Biochemist: The target is a protein containing a translation elongation factor EFTu-like domain. Where does the nanobody sit on it?

Target sequence, possibly a single domain: MPELLVGTVSDYFAHPGVAGIDLIDQLKVGDTIRIEGHTTDFEQEVNSIQINHANLTEAKAGDSVGIRVCDRVRPGDMVYKVT

Starting nanobody: EVQLVESGGGLVQPGGSLRLSCAASGFSFSGSPFIHWVRRAPGKGEELVARIHPIVGVTYYADSVKGRFTISADISKNTAYLQMNSLRVEDTAVYYCARLRWGFIDDHFVLVESHWGQGTLVTVSS

Structural biologist: Across several strands and neighbouring loops. All structures and outcomes here are computed, not measured. Numbering is sequential along each chain, and each variant is compared with the best design so far, the template.

Biochemist: What does F109→Y do in the nanobody's CDR3?

Structural biologist: F109 lies against target F13, G20, Q50 and S64 through G66. Predicted binding is essentially unchanged. Tyrosine keeps most of that packing and the backbone hydrogen bonds to target Q50 and N52. The template stays.

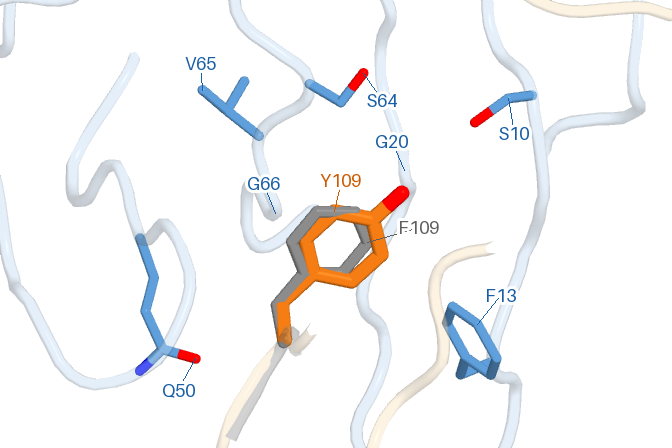
F109→Y near target F13 and S64, with the old side chain gray, the new orange and target residues blue. The close-ups each come from a single predicted structure, whose polar contacts are dashed; the text goes by what most predictions agree on, which may be fewer bonds.

Biochemist: And F34→N + F109→R?

Structural biologist: F34, in CDR1, touches target D22 and G62. The pair is predicted to destabilize the complex greatly. No reliable pose emerges; losing both aromatic rings probably costs packing.

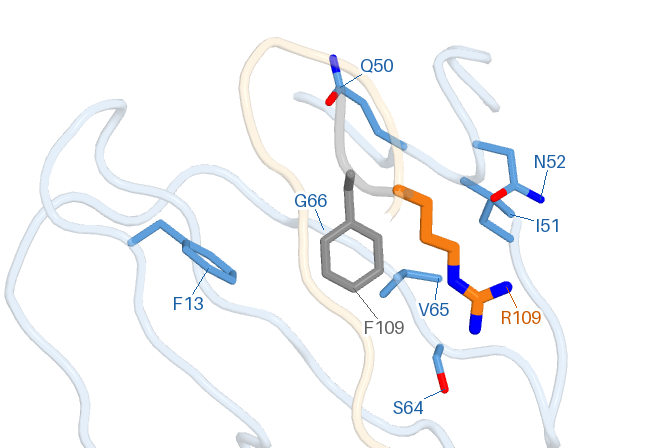
F109→R beside target F13 and V65.

Biochemist: F104→L + L111→D?

Structural biologist: In CDR3, F104 covers target F13, P16 and V18, while L111's backbone hydrogen-bonds to target N52. Predicted binding is much weaker. The placement is uncertain, and either the lost ring or the added charge could be responsible.

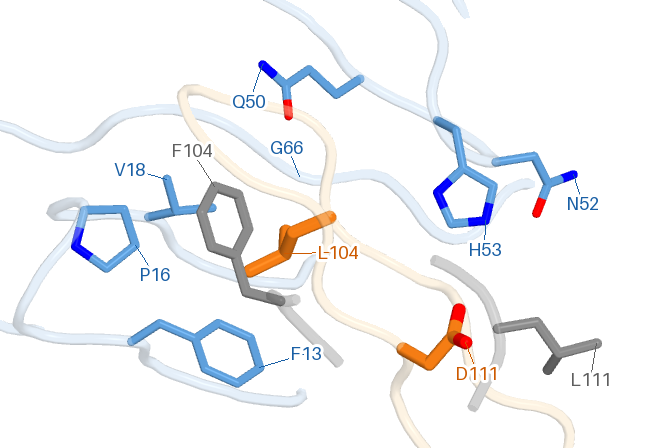
F104→L + L111→D with target F13, P16 and N52.

Biochemist: What about S32→N + W102→L?

Structural biologist: CDR1's S32 hydrogen-bonds to target T8. CDR3's W102 rests on target I51, N52 and S64, hydrogen-bonding to that serine. This variant is predicted to bind far more weakly, with no dependable structure to show why.

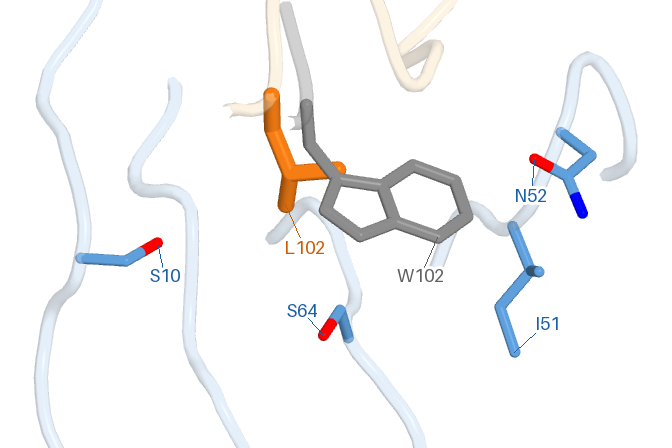
W102→L near target I51, N52 and S64.

Biochemist: R51→L + V110→G?

Structural biologist: CDR2's R51 grazes target A61 and G62; CDR3's V110 touches target N52. The edits are predicted to destabilize the complex severely. The pose is unresolved, though glycine might loosen the loop.

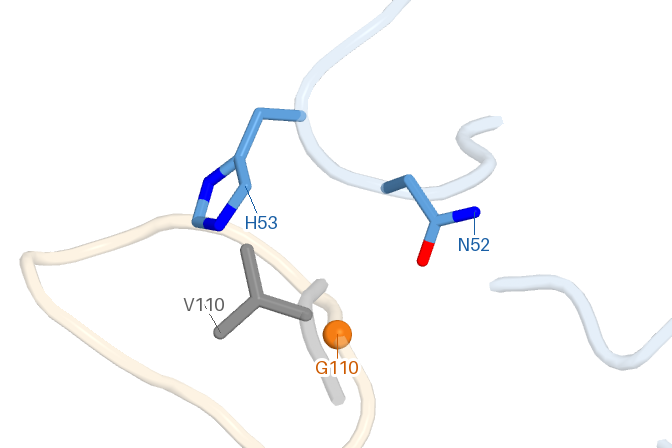
V110→G beside target N52 and H53.

Biochemist: And S32→P alone?

Structural biologist: That removes the hydroxyl next to target T8. Predicted stability is about level, so serine stays. The nanobody shifts: proline meets target P75, binder H53 leaves target T8, and binder R51 hydrogen-bonds to target L23's backbone. Gains may offset losses.

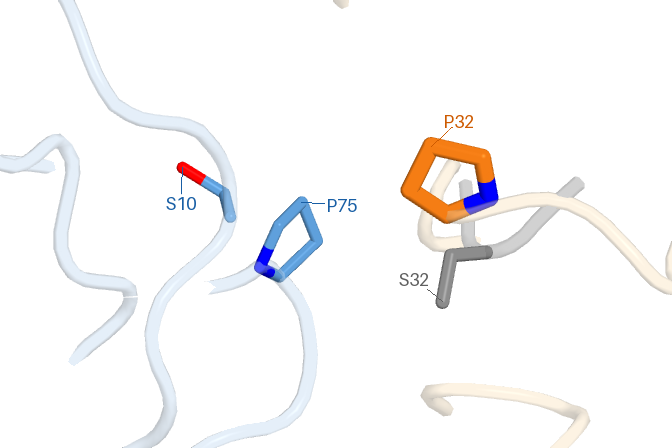
S32→P near target S10 and P75, with the old binder laid onto the new pose.

Biochemist: F104→Y + H108→S?

Structural biologist: F104 covers the patch around target P16, and CDR3's H108 leans on target H53. The pair is predicted to stabilize the complex and becomes the template. Tyrosine keeps the patch, while serine adds a hydrogen bond to target H53's backbone. That bond may help, but neither edit is isolated.

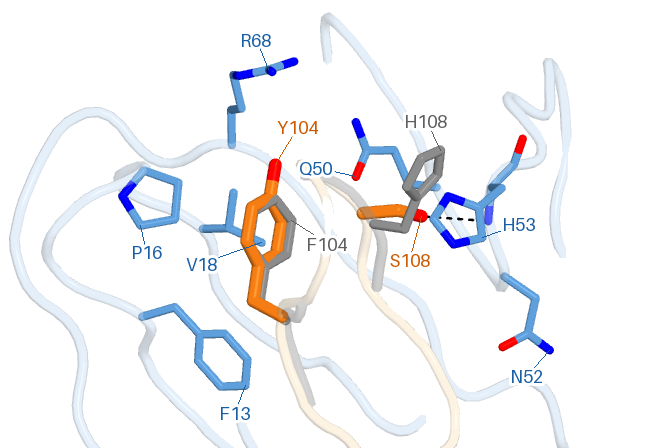
F104→Y + H108→S with target F13, P16, V18 and H53.

Biochemist: What does F109→Y do on this template?

Structural biologist: F109 still sits against target F13, G20 and S64 through G66. Predicted binding hardly moves, so phenylalanine stays. Tyrosine gains a hydrogen bond to target S10, which perhaps only repays the cost of stripping water from its hydroxyl.

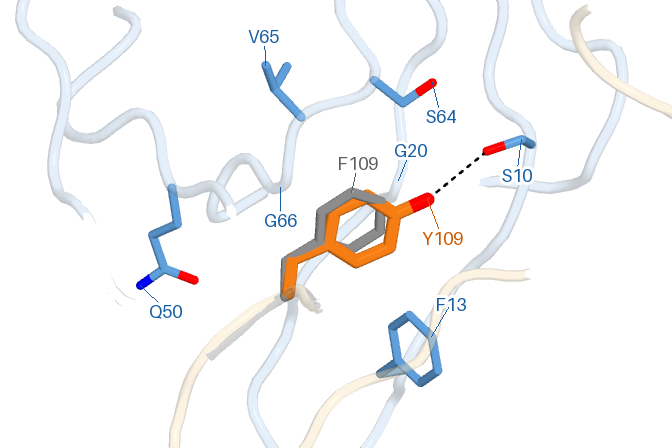
F109→Y near target S10, F13 and G20.

Biochemist: R51→M + F109→P?

Structural biologist: R51 now rests on target G62, and F109 pairs its backbone with that of target N52. Much weaker binding is predicted, without a trustworthy pose. Proline lacks both an aromatic ring and an amide hydrogen, which could contribute.

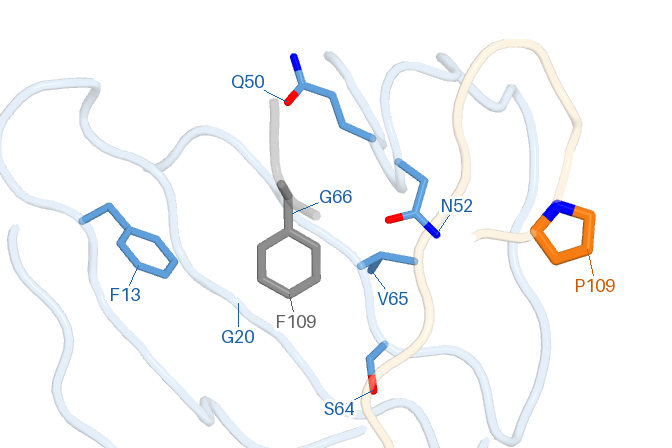
F109→P near target F13 and N52, with the variant laid onto the earlier pose.

Biochemist: R51→L + V58→T?

Structural biologist: These CDR2 residues touch target G62 and I24, respectively. The combination is predicted to destabilize the complex markedly. Threonine keeps target I24 and leucine only brushes it, while binder S32 and H53 lose their hydrogen bonds to target T8, a plausible cause.

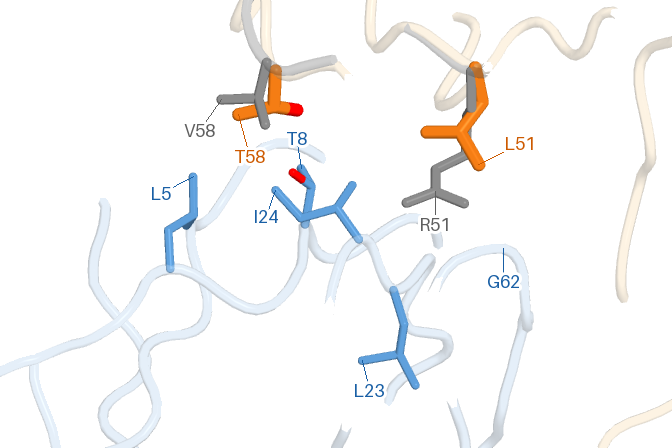
R51→L + V58→T near target I24 and G62, with the old binder laid onto the new pose.

Biochemist: How about V56→F + W102→Y?

Structural biologist: CDR2's V56 contacts target L5, and W102 contacts target I51 and S64. The variant is predicted to bind much more weakly. The pose moves, phenylalanine meets target G76, and the hydrogen bonds from binder positions 32 and 102 disappear. Extra bulk at 56 may displace the nanobody.

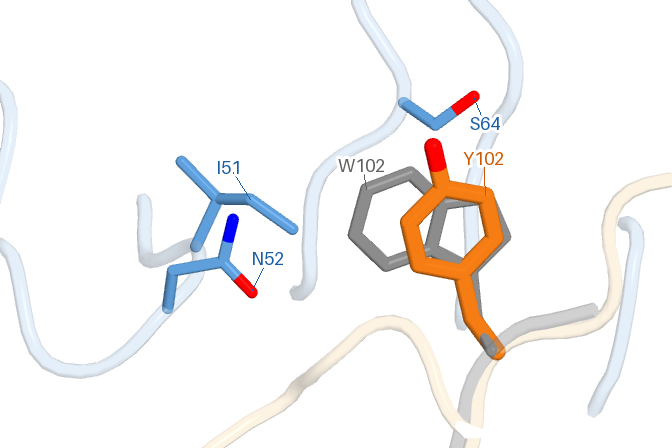
W102→Y beside target I51 and S64.

Biochemist: F34→W + V110→E?

Structural biologist: F34 lies on target D22 and G62, V110 on target N52 and H53. A large destabilization is predicted. With no credible pose, crowding by tryptophan and a poorly accommodated charge are only guesses.

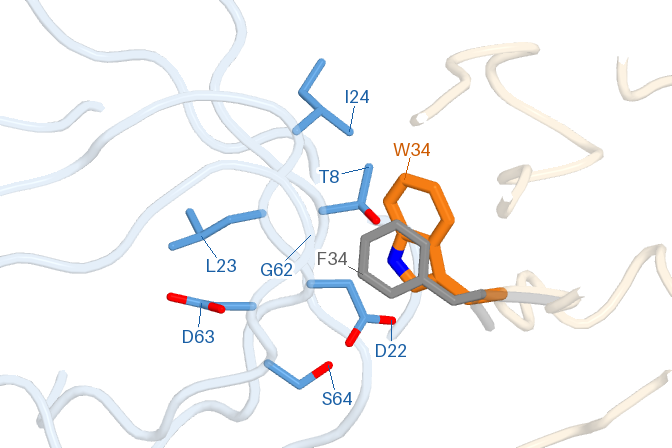
F34→W near target D22 and G62.

Biochemist: L111→H?

Structural biologist: L111 holds target N52 through its backbone. Histidine is predicted to weaken binding. That hydrogen bond survives, so the contacts don't explain the loss.

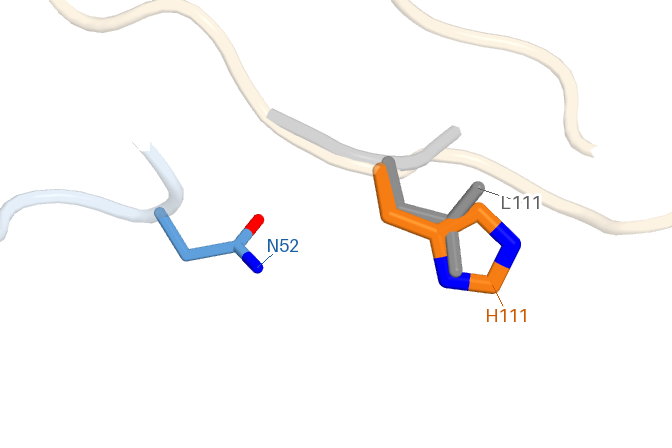
L111→H beside target N52.

Biochemist: V56→L + W102→P?

Structural biologist: V56 touches target L5, while W102 packs against target I51 and hydrogen-bonds to target S64. The complex is predicted to be far less stable. Its geometry is uncertain; proline may remove packing or bend CDR3.

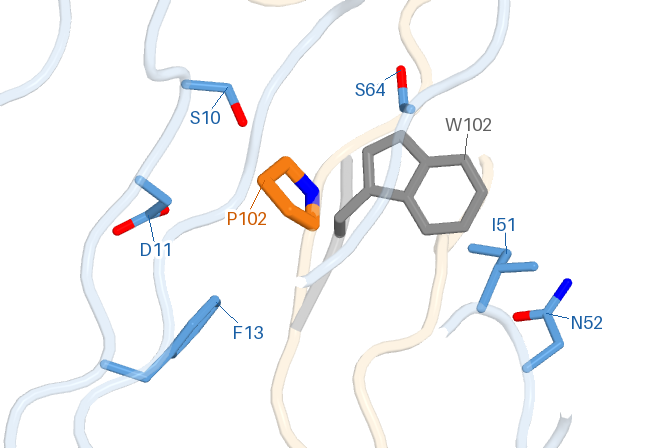
W102→P near target I51 and S64.

Biochemist: And W102→P by itself?

Structural biologist: The same tryptophan contacts are involved, with V56 retained. Predicted binding is again far weaker, so this edit suffices. Proline meets target D11 and F13 instead, and binder V110 loses target N52 and H53, suggesting a rearranged loop.

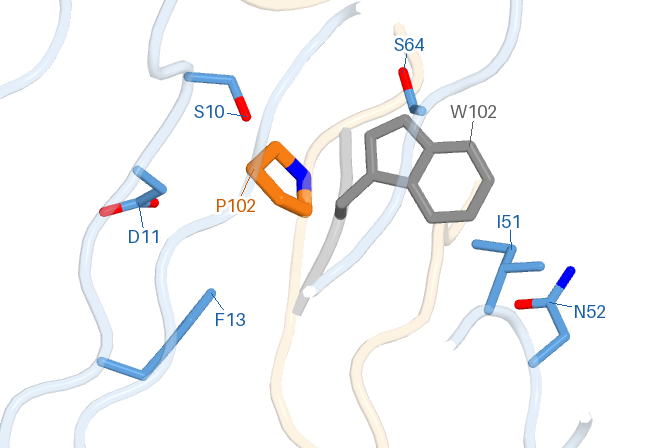
W102→P with target D11, F13, I51 and S64.

Biochemist: P33→V?

Structural biologist: P33, in CDR1, only skims target D22. Valine is predicted to stabilize the complex greatly and joins the template. Its backbone hydrogen-bonds to target D22, and binder S32 gains contacts with target T8 and S10. The likely reason is that valine supplies the amide hydrogen proline lacks.

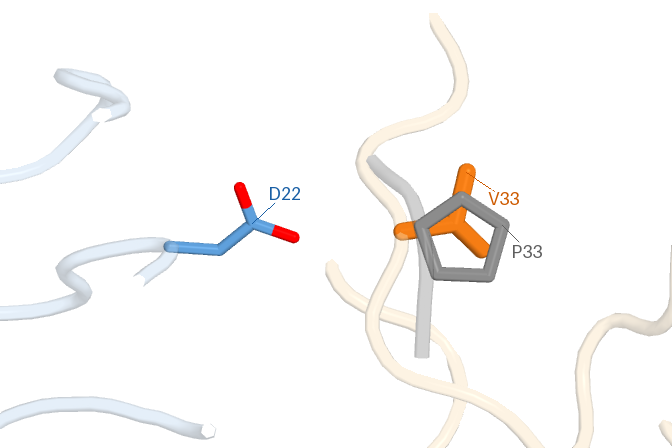
P33→V beside target D22.

Biochemist: W102→F + D106→G?

Structural biologist: W102 sits on target I51 and S64, while CDR3's D106 just brushes target H53. This variant is predicted to bind more tightly and becomes the template. Phenylalanine keeps the packing without the hydrogen bond, glycine stays peripheral, and binder F109 gains target I51. A smaller ring or a freer loop might let CDR3 settle, but their effects cannot be separated.

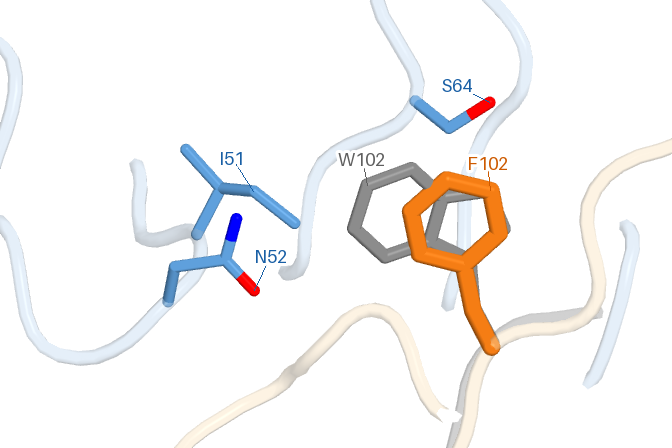
W102→F near target I51, N52 and S64.

Biochemist: Which design is best overall?

Structural biologist: The one carrying P33→V + W102→F + F104→Y + D106→G + H108→S. It is predicted to bind far more tightly than the start, with a confidently modelled interface.

Its sequence: EVQLVESGGGLVQPGGSLRLSCAASGFSFSGSVFIHWVRRAPGKGEELVARIHPIVGVTYYADSVKGRFTISADISKNTAYLQMNSLRVEDTAVYYCARLRFGYIGDSFVLVESHWGQGTLVTVSS

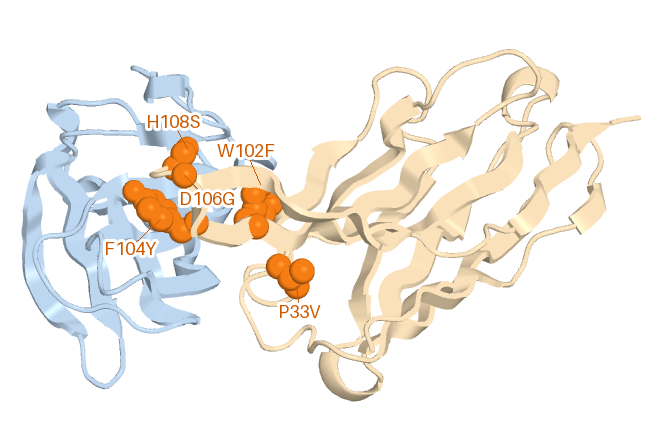
The final complex, with the target pale blue, the binder pale orange and changed side chains as orange spheres.

Biochemist: So what does this target want from a binder?

Structural biologist: The predictions favor aromatic CDR3 side chains: 102 on target I51 and S64, 104 on target F13, P16 and V18, and phenylalanine or tyrosine at 109 over target G20 and G66, where glycines presumably leave room for a ring. Hydrogen bonds frame that packing, from the backbones of 109 and 111 to target N52, and from serine 108 to target H53.

In CDR1, they favor a backbone amide hydrogen at 33 facing target D22. The best design also keeps binder S32 and H53 on target T8, F34 and R51 on target G62, and compact valines at 56, 58 and 110.

They argue against proline at 33 or 102 and histidine at 111. Replacing binder F34, R51, V56, V58 or V110, or removing the aromatic ring at 104 or 109, also looks risky, although that evidence comes only from paired edits.